# Reshaping a minibinder against shikimate dehydrogenase

The starting design is a 72-residue helical minibinder modelled against shikimate dehydrogenase (AroE) from Nitrososphaerota. All structures and binding effects here come from computation, not experiment.

Target sequence: MTSTYAVIGDPIDHSLSPNIHNAAFRSLNLDCTYIGYRIPKGELSAGIEALKTIKIAGFNVTIPHKIEMIKYLDVLDENCNLIGAVNTVSNDNGVLKGYNTDMIGFLDPIKKEI

Starting design: MKFFLRFFKSPEEFFSYAAFEKVKKDLEMFGIPVEDVEDAIREAAKEIIRDLGKTHSWDEIFEKAEEFFAPV

Co-folded model of the target and the binder:
């Protein structure tokens, strides 16, 4: 069964995340796919129900949902809880766990070169 | 973009590194093993950027790649 992943946000049309994640899946020879899913502000509840219906395996969260997403999660990783925002969600058989890997994301490439 | 070129040979190298870091973190949180994937992810990212460079400026490409650098 193909595992489906997504990035959610608005706008989402120009995201490069699907292209690059799908390249990684192909390189690992994994039966996985990654899609963009536009969810406007104020529609997060309905969007999460749609993701649950298709049994999403995991997804990334972008603007404008990073903070509101927290109320739909069953478990928060410590970093996510400290930051008060979510960028990554795993779905373990209906249990949604939130993470935040953006703590210093825009500076990560620079910091490793210092 | 100009700031980041201090640390990298080219915009492609910069983007490929940023894409690798983000995708690696995403896969780890999804519970997917990430051993031996850096070269594959970086080469895929470079190919995408080279294809975009045929029709887009570096400023436009950097804007499209912003989500790999954008914090919460």
């Amino acid at each position: 069964m193909t595992s489906t992943y997504a990035v959610i946000g608005d706008p989402i049309d120009h995201s490069l995340s699907p292209n690059i994640h799908n390249a990684a899946f192909r390189s690992l020879n994994l039966d996985c796919t990654y899609i963009g899913y536009r969810i406007p502000k104020g529609e997060l509840s309905a969007g999460i129900e749609a993701l649950k219906t298709i049994k999403i395996a995991g997804f990334n969260v972008t603007i404008p949902h990073k903070i509101e997403m927290i109320k739909y999660l069953d478990v928060l990783d410590e970093n996510c809880n400290l930051i008060g925002a979510v960028n990554t969600v795993s779905n373990d058989n209906g249990v949604l766990k939130g993470y935040n890997t953006d703590m210093i994301g825009f500076l990560d490439p620079i910091k490793k070169e210092i | 973009m100009k700031f980041f070129l201090r640390f990298f040979k080219s915009p492609e190298e910069f983007f490929s590194y940023a894409a690798f870091e983000k995708v690696k973190k995403d896969l780890e949180m999804f519970g997917i093993p990430v051993e031996d994937v850096e070269d594959a992810i970086r080469e895929a990212a470079k190919e995408i950027i080279r294809d975009l460079g045929k029709t887009h400026s570096w400023d436009e490409i950097f804007e499209k790649a912003e989500e790999f650098f954008a914090p919460v």

Binder helix 2 lies across the middle of the site. Its Asp26 hydrogen-bonds to target His21 and Asn60, and its Phe30 rests on the target's strands. Helix 3 follows a target helix, while Glu67 in helix 4 hydrogen-bonds to target Ser15 and Ser17. Helix 1 meets the edge of the site around target Ile110.

Each design is made from the best design so far and compared with it. Residues belong to the binder unless marked as the target's.

## Along the target's helix and strands

The first design changes Lys22 to Arg, Pro33 to Ala, Ala40 to Ile and Ile41 to Val. Ile41 sits against target Ala24, while the first three only graze target Asn60, Leu28 and Ser27, respectively. Predicted binding under these substitutions is preserved. Ile40 settles against target Ser27, but the shorter Val41 loosens its contact, so small gains and losses may cancel. The starting design stays.

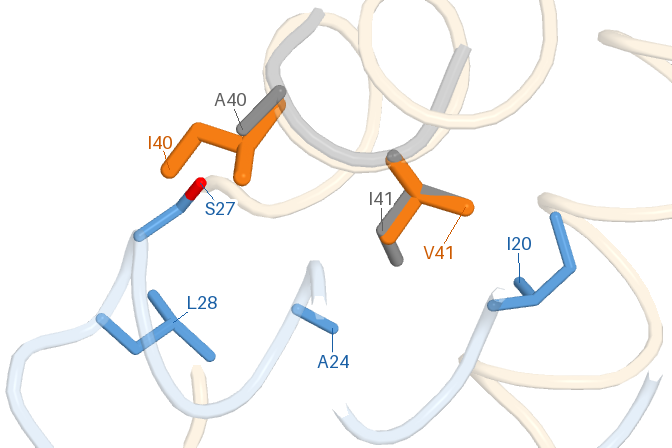
Ala40 to Ile and Ile41 to Val, with old side chains in gray, new ones in orange, and target Ile20, Ala24, Ser27 and Leu28 in blue. The close-ups each come from a single predicted structure, whose polar contacts are dashed; the text goes by what most predictions agree on, which may be fewer bonds.

Phe30 to Lys replaces the ring lying against target Tyr5, Gly58, Phe59 and Thr88. The substitution is predicted to render the binder far less potent at binding the target. Lysine keeps only the contacts with target Tyr5 and Gly58. A thin, charged chain probably covers this surface poorly and pays a price for shedding water.

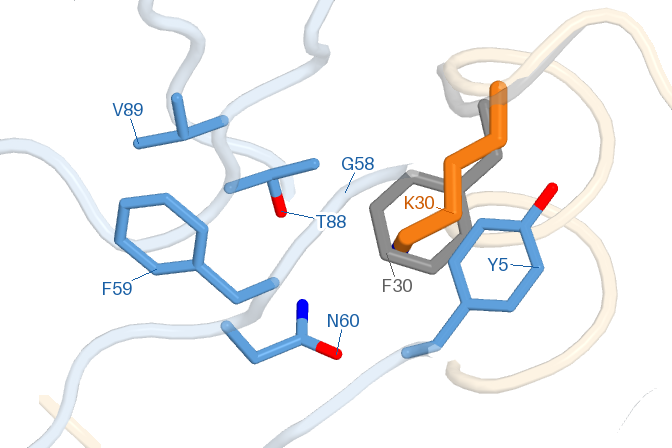
Phe30 to Lys among target Tyr5, Gly58, Phe59, Asn60, Thr88 and Val89.

Pro33 to Asp alters a loop residue that brushes target Leu28. Predicted affinity is retained from the starting design, which remains the best design so far. Aspartate makes the same faint contact, suggesting that this position contributes little.

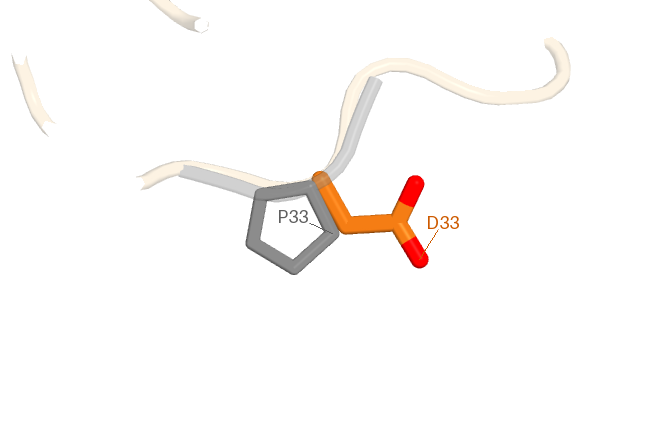
Pro33 to Asp, with no target residue close enough to draw.

Next door, Ile32 to Met changes a side chain that leans on target Tyr5. For modelled binding, this is a probable wash. Methionine keeps that contact and also reaches target Phe25 and Leu30, but the wider reach brings no evident benefit, and Ile32 stays.

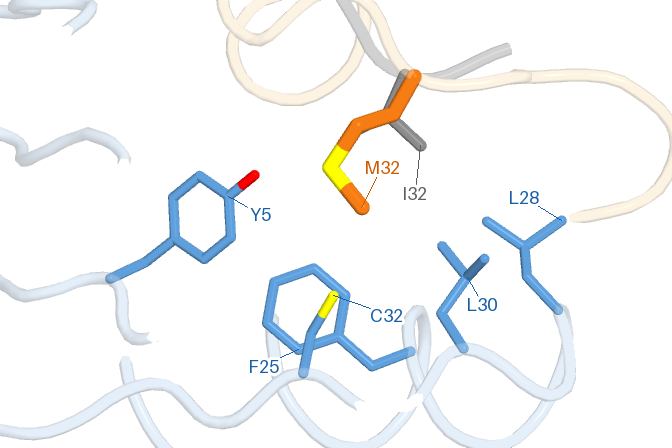
Ile32 to Met beside target Tyr5, Phe25, Leu28 and Leu30.

## The rim and the polar centre

One design combines Phe8 to Met, Tyr17 to Ala, Ala40 to Lys and Lys64 to Arg. Both aromatic residues touch target Pro109, Ala40 grazes target Ser27, and Lys64 lies against target Leu16. In the prediction, this combination favors binding to the target. It becomes the best design so far, and all four substitutions carry forward.

Met8 and Ala17 make no lasting contact, Lys40 rests on target Ser27, and Arg64 spans target His14 and Leu16. Asp26 also gains a hydrogen bond to target Thr88. Arginine's broad, flat end may suit the histidine ring, though no single substitution can be credited.

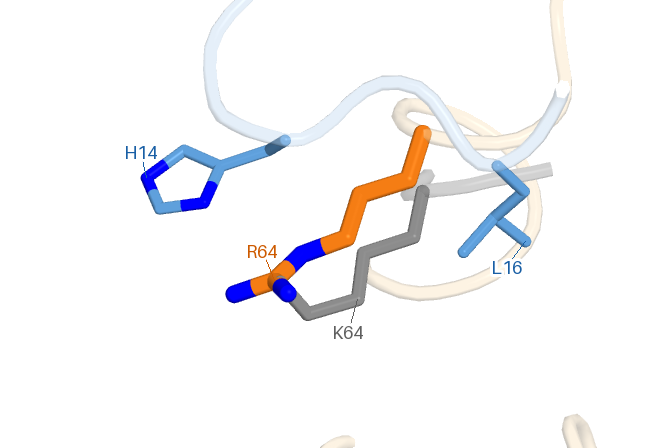
Lys64 to Arg beside target His14 and Leu16.

Asp26 to His changes a residue that now hydrogen-bonds to target His21, Asn60, Thr88 and Thr101. With histidine in place, the target is predicted to be engaged about as well as by the best design so far. His26 keeps these bonds except the one to target Thr88, and Lys22 gains a salt bridge to target Asp102. Hydrogen bonding may therefore matter more here than negative charge. Asp26 stays.

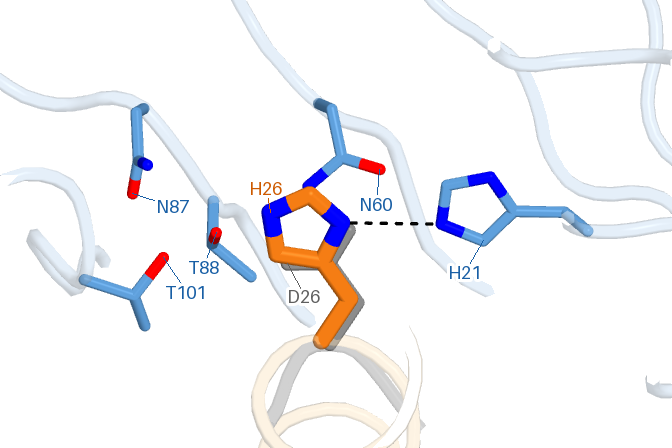
Asp26 to His among target His21, Asn60, Asn87, Thr88 and Thr101.

Phe4 to Met removes a ring that touches target Ile110. Computed binding under this substitution is preserved. Methionine finds no stable partner, so this rim contact appears dispensable. The substitution is not carried forward.

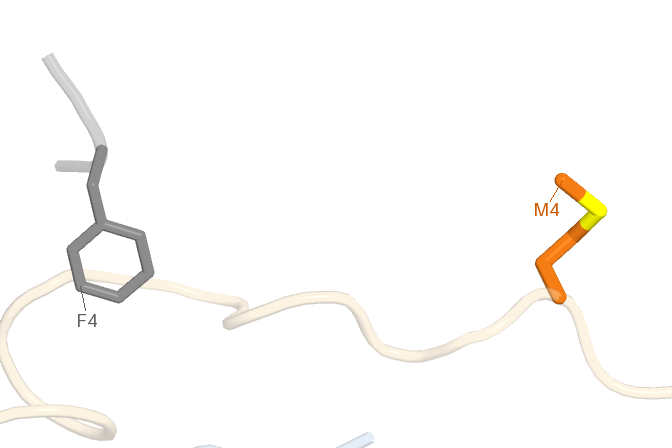
Phe4 to Met, with the old binder laid onto the new pose and no target residue near enough to draw.

Phe69 to Pro changes a helix 4 residue that only skims target Met103. It renders the binder neither more nor less potent in predicted binding. Pro69 makes no lasting contact and the binder shifts, bringing Lys22 against target Ile20 and His21 while Phe15 disengages. Proline often disrupts helices, but is perhaps tolerated this near the end of one. Phe69 stays.

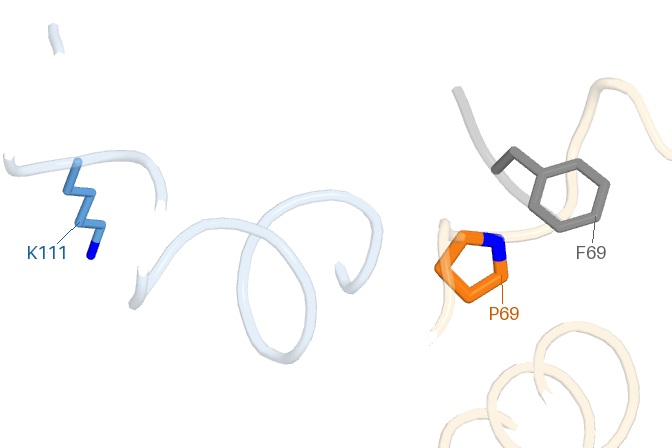
Phe69 to Pro near target Lys111.

The next design changes Met1 to Leu, Met29 to Lys, Ile41 to Leu and Phe69 to Tyr. Met1 has no stable partner, Met29 covers target Thr88, Tyr99 and Thr101, Ile41 meets target Ala24, and Phe69 skims target Met103. Predicted affinity is retained, and the best design so far is unchanged. Lys29 keeps methionine's partners, plausibly through its long hydrocarbon stem. Leu41 adds target Leu28 and Tyr69 reaches target Phe106, while Phe15 and Ile32 lose contacts.

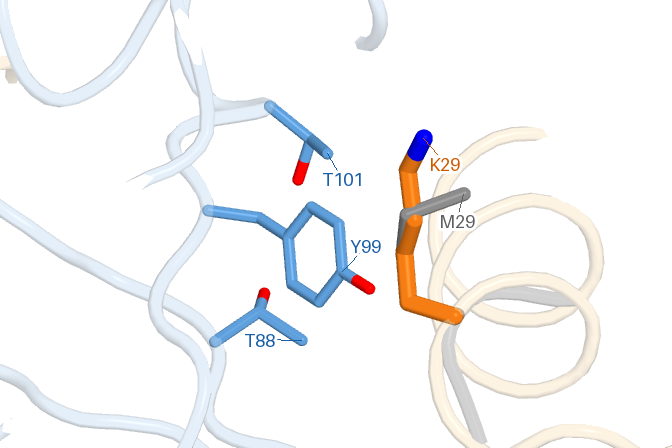
Met29 to Lys beside target Thr88, Tyr99 and Thr101.

## The serine pair and the face of helix 2

Phe15 to Ala, Val37 to Thr, Ile61 to Val and Glu67 to Lys come together. Phe15 touches target Leu16 and Ile20, Val37 touches target Ser27 and Leu28, Ile61 brushes target Leu16, and Glu67 bonds to target Ser15 and Ser17. The computed effect on binding is a probable impairment.

The binder shifts, and of the new residues only Thr37 holds a contact, with target Leu28. Lysine cannot accept hydrogen bonds from serine hydroxyls or backbone amides as glutamate can. That is a plausible cause, although the other substitutions may contribute.

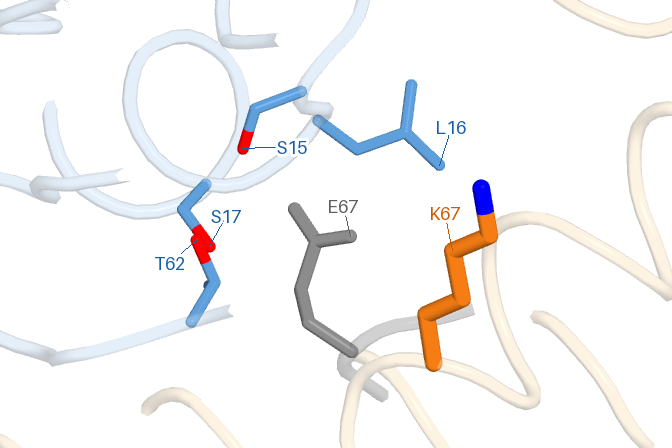
Glu67 to Lys near target Ser15, Leu16, Ser17 and Thr62.

Another design joins Glu67 to Lys with Ala19 to Trp, Lys25 to Asn and Asp26 to Leu. Ala19 sits against target Ile20 and Lys25 against target Thr101, while Asp26 and Glu67 make the hydrogen bonds already described. This set is predicted to strongly disfavor binding. The binder cannot be placed reliably, so there are no new contacts to interpret. Losing both polar anchors is a likely burden, and tryptophan may crowd the space that alanine occupied.

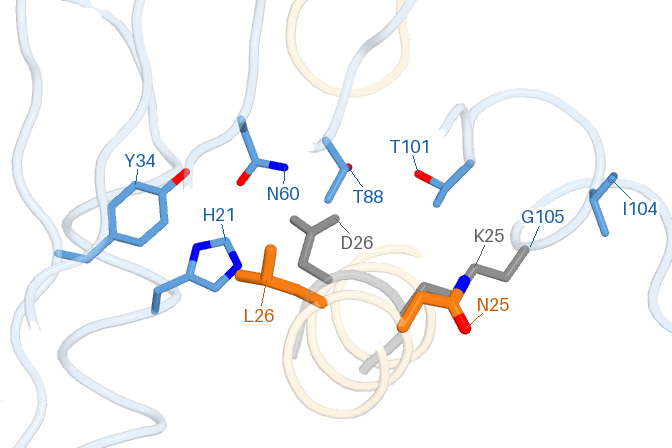
Asp26 to Leu and Lys25 to Asn, with target residues including His21, Asn60, Thr88 and Thr101.

Phe15 to Tyr, Phe30 to Tyr, Ile41 to Ser and Arg64 to Gln span the interface. Phe15 meets target Leu16 and Ile20, Phe30 the target's strands, Ile41 target Ala24, and Arg64 target His14 and Leu16. With these substitutions in place, the modelled target is engaged far worse than by the best design so far.

In a shifted pose, Tyr30 hydrogen-bonds to target Asn60 but leaves target Phe59 and Ser90. Tyr15 disengages, Ser41 scarcely reaches the target, and Gln64 bonds to the backbone of target Leu16. The new hydrogen bonds apparently fail to repay the lost nonpolar contact.

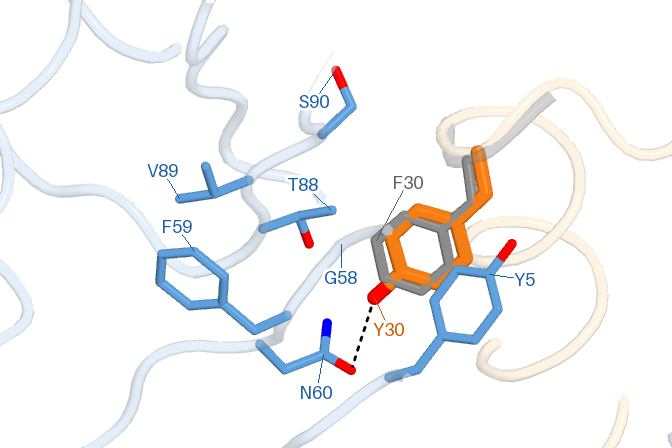
Phe30 to Tyr among target Tyr5, Gly58, Phe59, Asn60, Thr88 and Ser90.

A further design changes Phe4 to Tyr, Met29 to Gln, Val34 to Ala and Glu35 to Lys. Phe4 touches target Ile110, Met29 covers target Thr88, Tyr99 and Thr101, and both loop residues graze target Leu28. Predicted binding under these substitutions is impaired. Tyr4 disengages, Gln29 loses target Thr101, and Leu27 parts from target Phe25. Helix 2 may sit less snugly, but the responsible substitution is unclear.

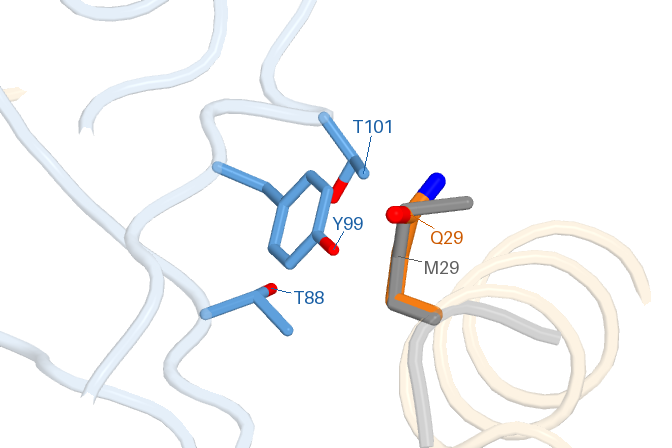
Met29 to Gln beside target Thr88, Tyr99 and Thr101.

## Around target Leu28 and Leu16

Val37 to Lys changes a loop residue lying against target Ser27 and Leu28. The substitution is predicted to render the binder more potent at binding the target, and it carries forward in the new best design so far.

Lys37 keeps the contact with target Leu28. Lys40 moves onto that leucine too, and its backbone hydrogen-bonds to target Ser27. Farther off, Lys22 reaches target Ile20 as Phe15 disengages. Since Lys37 gains no partner itself, the benefit probably comes from how its neighbours settle.

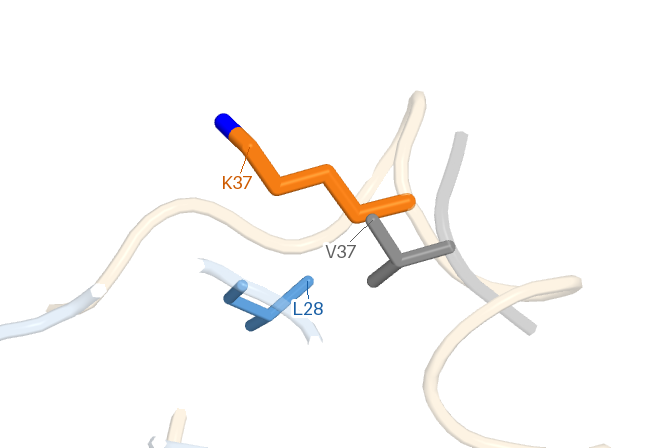
Val37 to Lys beside target Leu28, with the old binder laid onto the new pose.

The next design combines Leu27 to His, Ile32 to Ala, Leu52 to Tyr and Arg64 to Asp. The first three touch target Phe25, Tyr5 and Leu16, respectively, and Arg64 spans target His14 and Leu16. Predicted affinity is greatly diminished versus the best design so far.

His27 and Tyr52 keep their partners, but Ala32 loses target Tyr5. Asp64 no longer lies against target Leu16, although their backbones remain hydrogen-bonded, and Lys40 loses its backbone bond. Thinner nonpolar cover and a polar histidine against target Phe25 may both be costly.

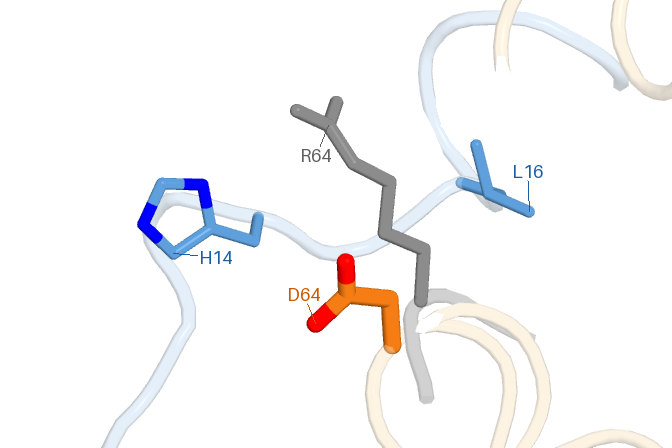
Arg64 to Asp beside target His14 and Leu16.

## Binder helices 2 and 4

Lys22 to Tyr replaces a chain that runs along target Ile20 and His21. For modelled binding, this is a probable impairment. Tyr22 keeps target His21 and hydrogen-bonds to target Ser17, but leaves target Ile20. Elsewhere, Ile32 loses target Tyr5 and Lys40 loses its backbone bond. The rigid ring may satisfy a local partner at the expense of the wider fit.

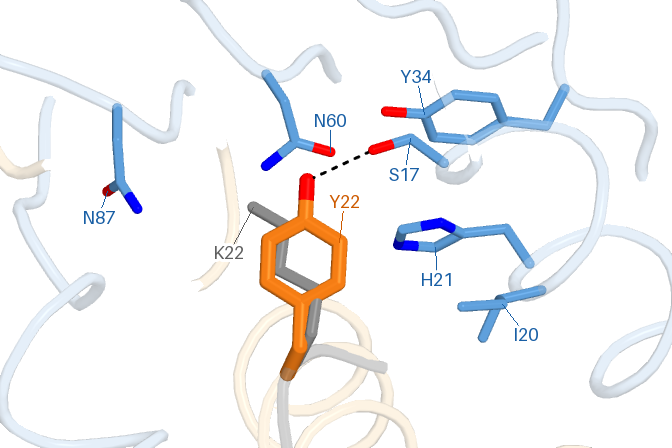
Lys22 to Tyr, with target residues including Ser17, Ile20 and His21.

Phe4 to Tyr, Met29 to Ser, Arg64 to Leu and Glu67 to His are made together. Phe4 now only brushes target Ile110, Met29 covers target Thr88, Tyr99 and Thr101, Arg64 meets target His14 and Leu16, and Glu67 bonds to the target's serine pair. The combination is computed to disfavor binding.

Tyr4 has no stable partner, Ser29 reaches only target Tyr99, and His67 loses the serine bonds. Leu64 keeps arginine's neighbours without the backbone bond. Shorter reach at position 29 and the missing carboxylate at 67 are both plausible causes.

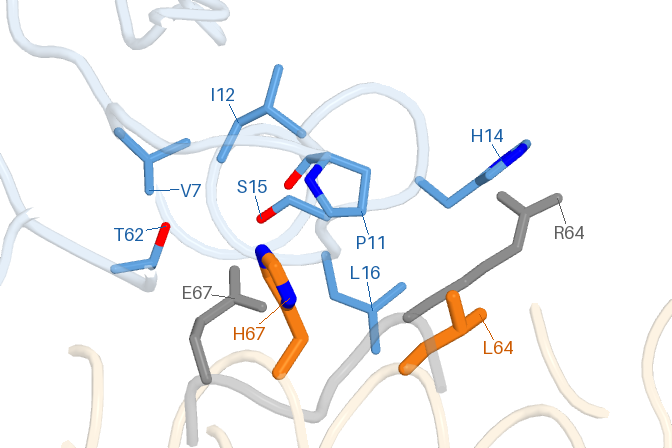
Glu67 to His and Arg64 to Leu, with target residues including Pro11, His14, Ser15, Leu16 and Thr62.

Ala17 to Phe enlarges a residue with no lasting target contact. With phenylalanine in place, the target is predicted to be engaged about as well as by the best design so far. The ring finds no partner either, which probably explains the indifference. Ala17 stays.

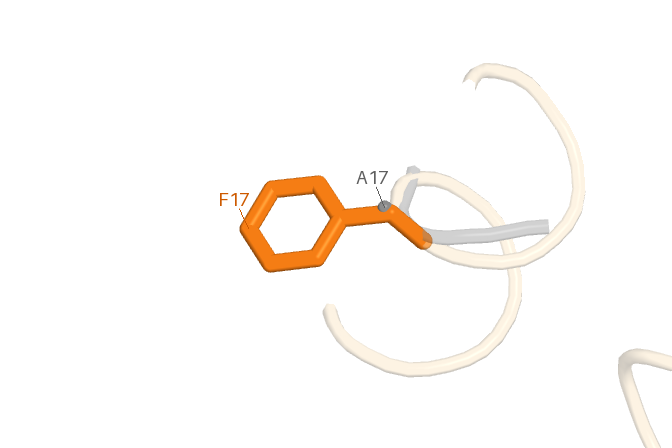
Ala17 to Phe, with no target residue close enough to draw.

## The whole interface

The best design overall carries Phe8 to Met, Tyr17 to Ala, Val37 to Lys, Ala40 to Lys and Lys64 to Arg. Its predicted binding is far better than the starting design's, and its interface is modelled with confidence.

Final design: MKFFLRFMKSPEEFFSAAAFEKVKKDLEMFGIPVEDKEDKIREAAKEIIRDLGKTHSWDEIFERAEEFFAPV

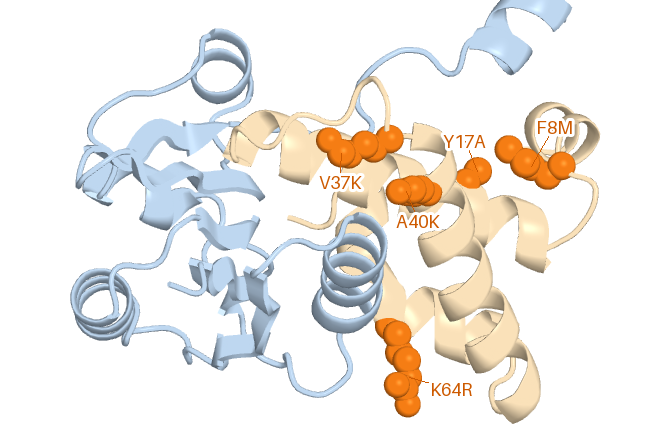
The final complex, with the target in pale blue, the binder in pale orange and the side chains that differ from the start as orange spheres.

The predictions favor a nonpolar ring at binder position 30, against target Tyr5, Gly58, Phe59 and Thr88. Lysine there is very costly on its own, and tyrosine appears in a much poorer design. They also favor a hydrogen-bonding residue at 26, either Asp or His, facing target His21 and Asn60. Glutamate at 67 seems to suit target Ser15 and Ser17: every design replacing it fares worse, though each has other substitutions too.

Around these anchors, the predictions lean toward nonpolar side chains at 27, 32 and 41 and a long hydrocarbon stem at 29, mostly on evidence from combined substitutions. Lys37, beside target Leu28, is the only improvement shown in isolation, while Lys40 and Arg64 belong to a favorable group. At 22, flexible lysine is preferred to tyrosine. Positions 4, 17, 33 and 69 each tolerate a single substitution.

The changes to avoid, by these predictions, are putting charge into the nonpolar patch on the target's strands, stripping the polar anchors, and giving up close nonpolar contact for an extra hydrogen bond.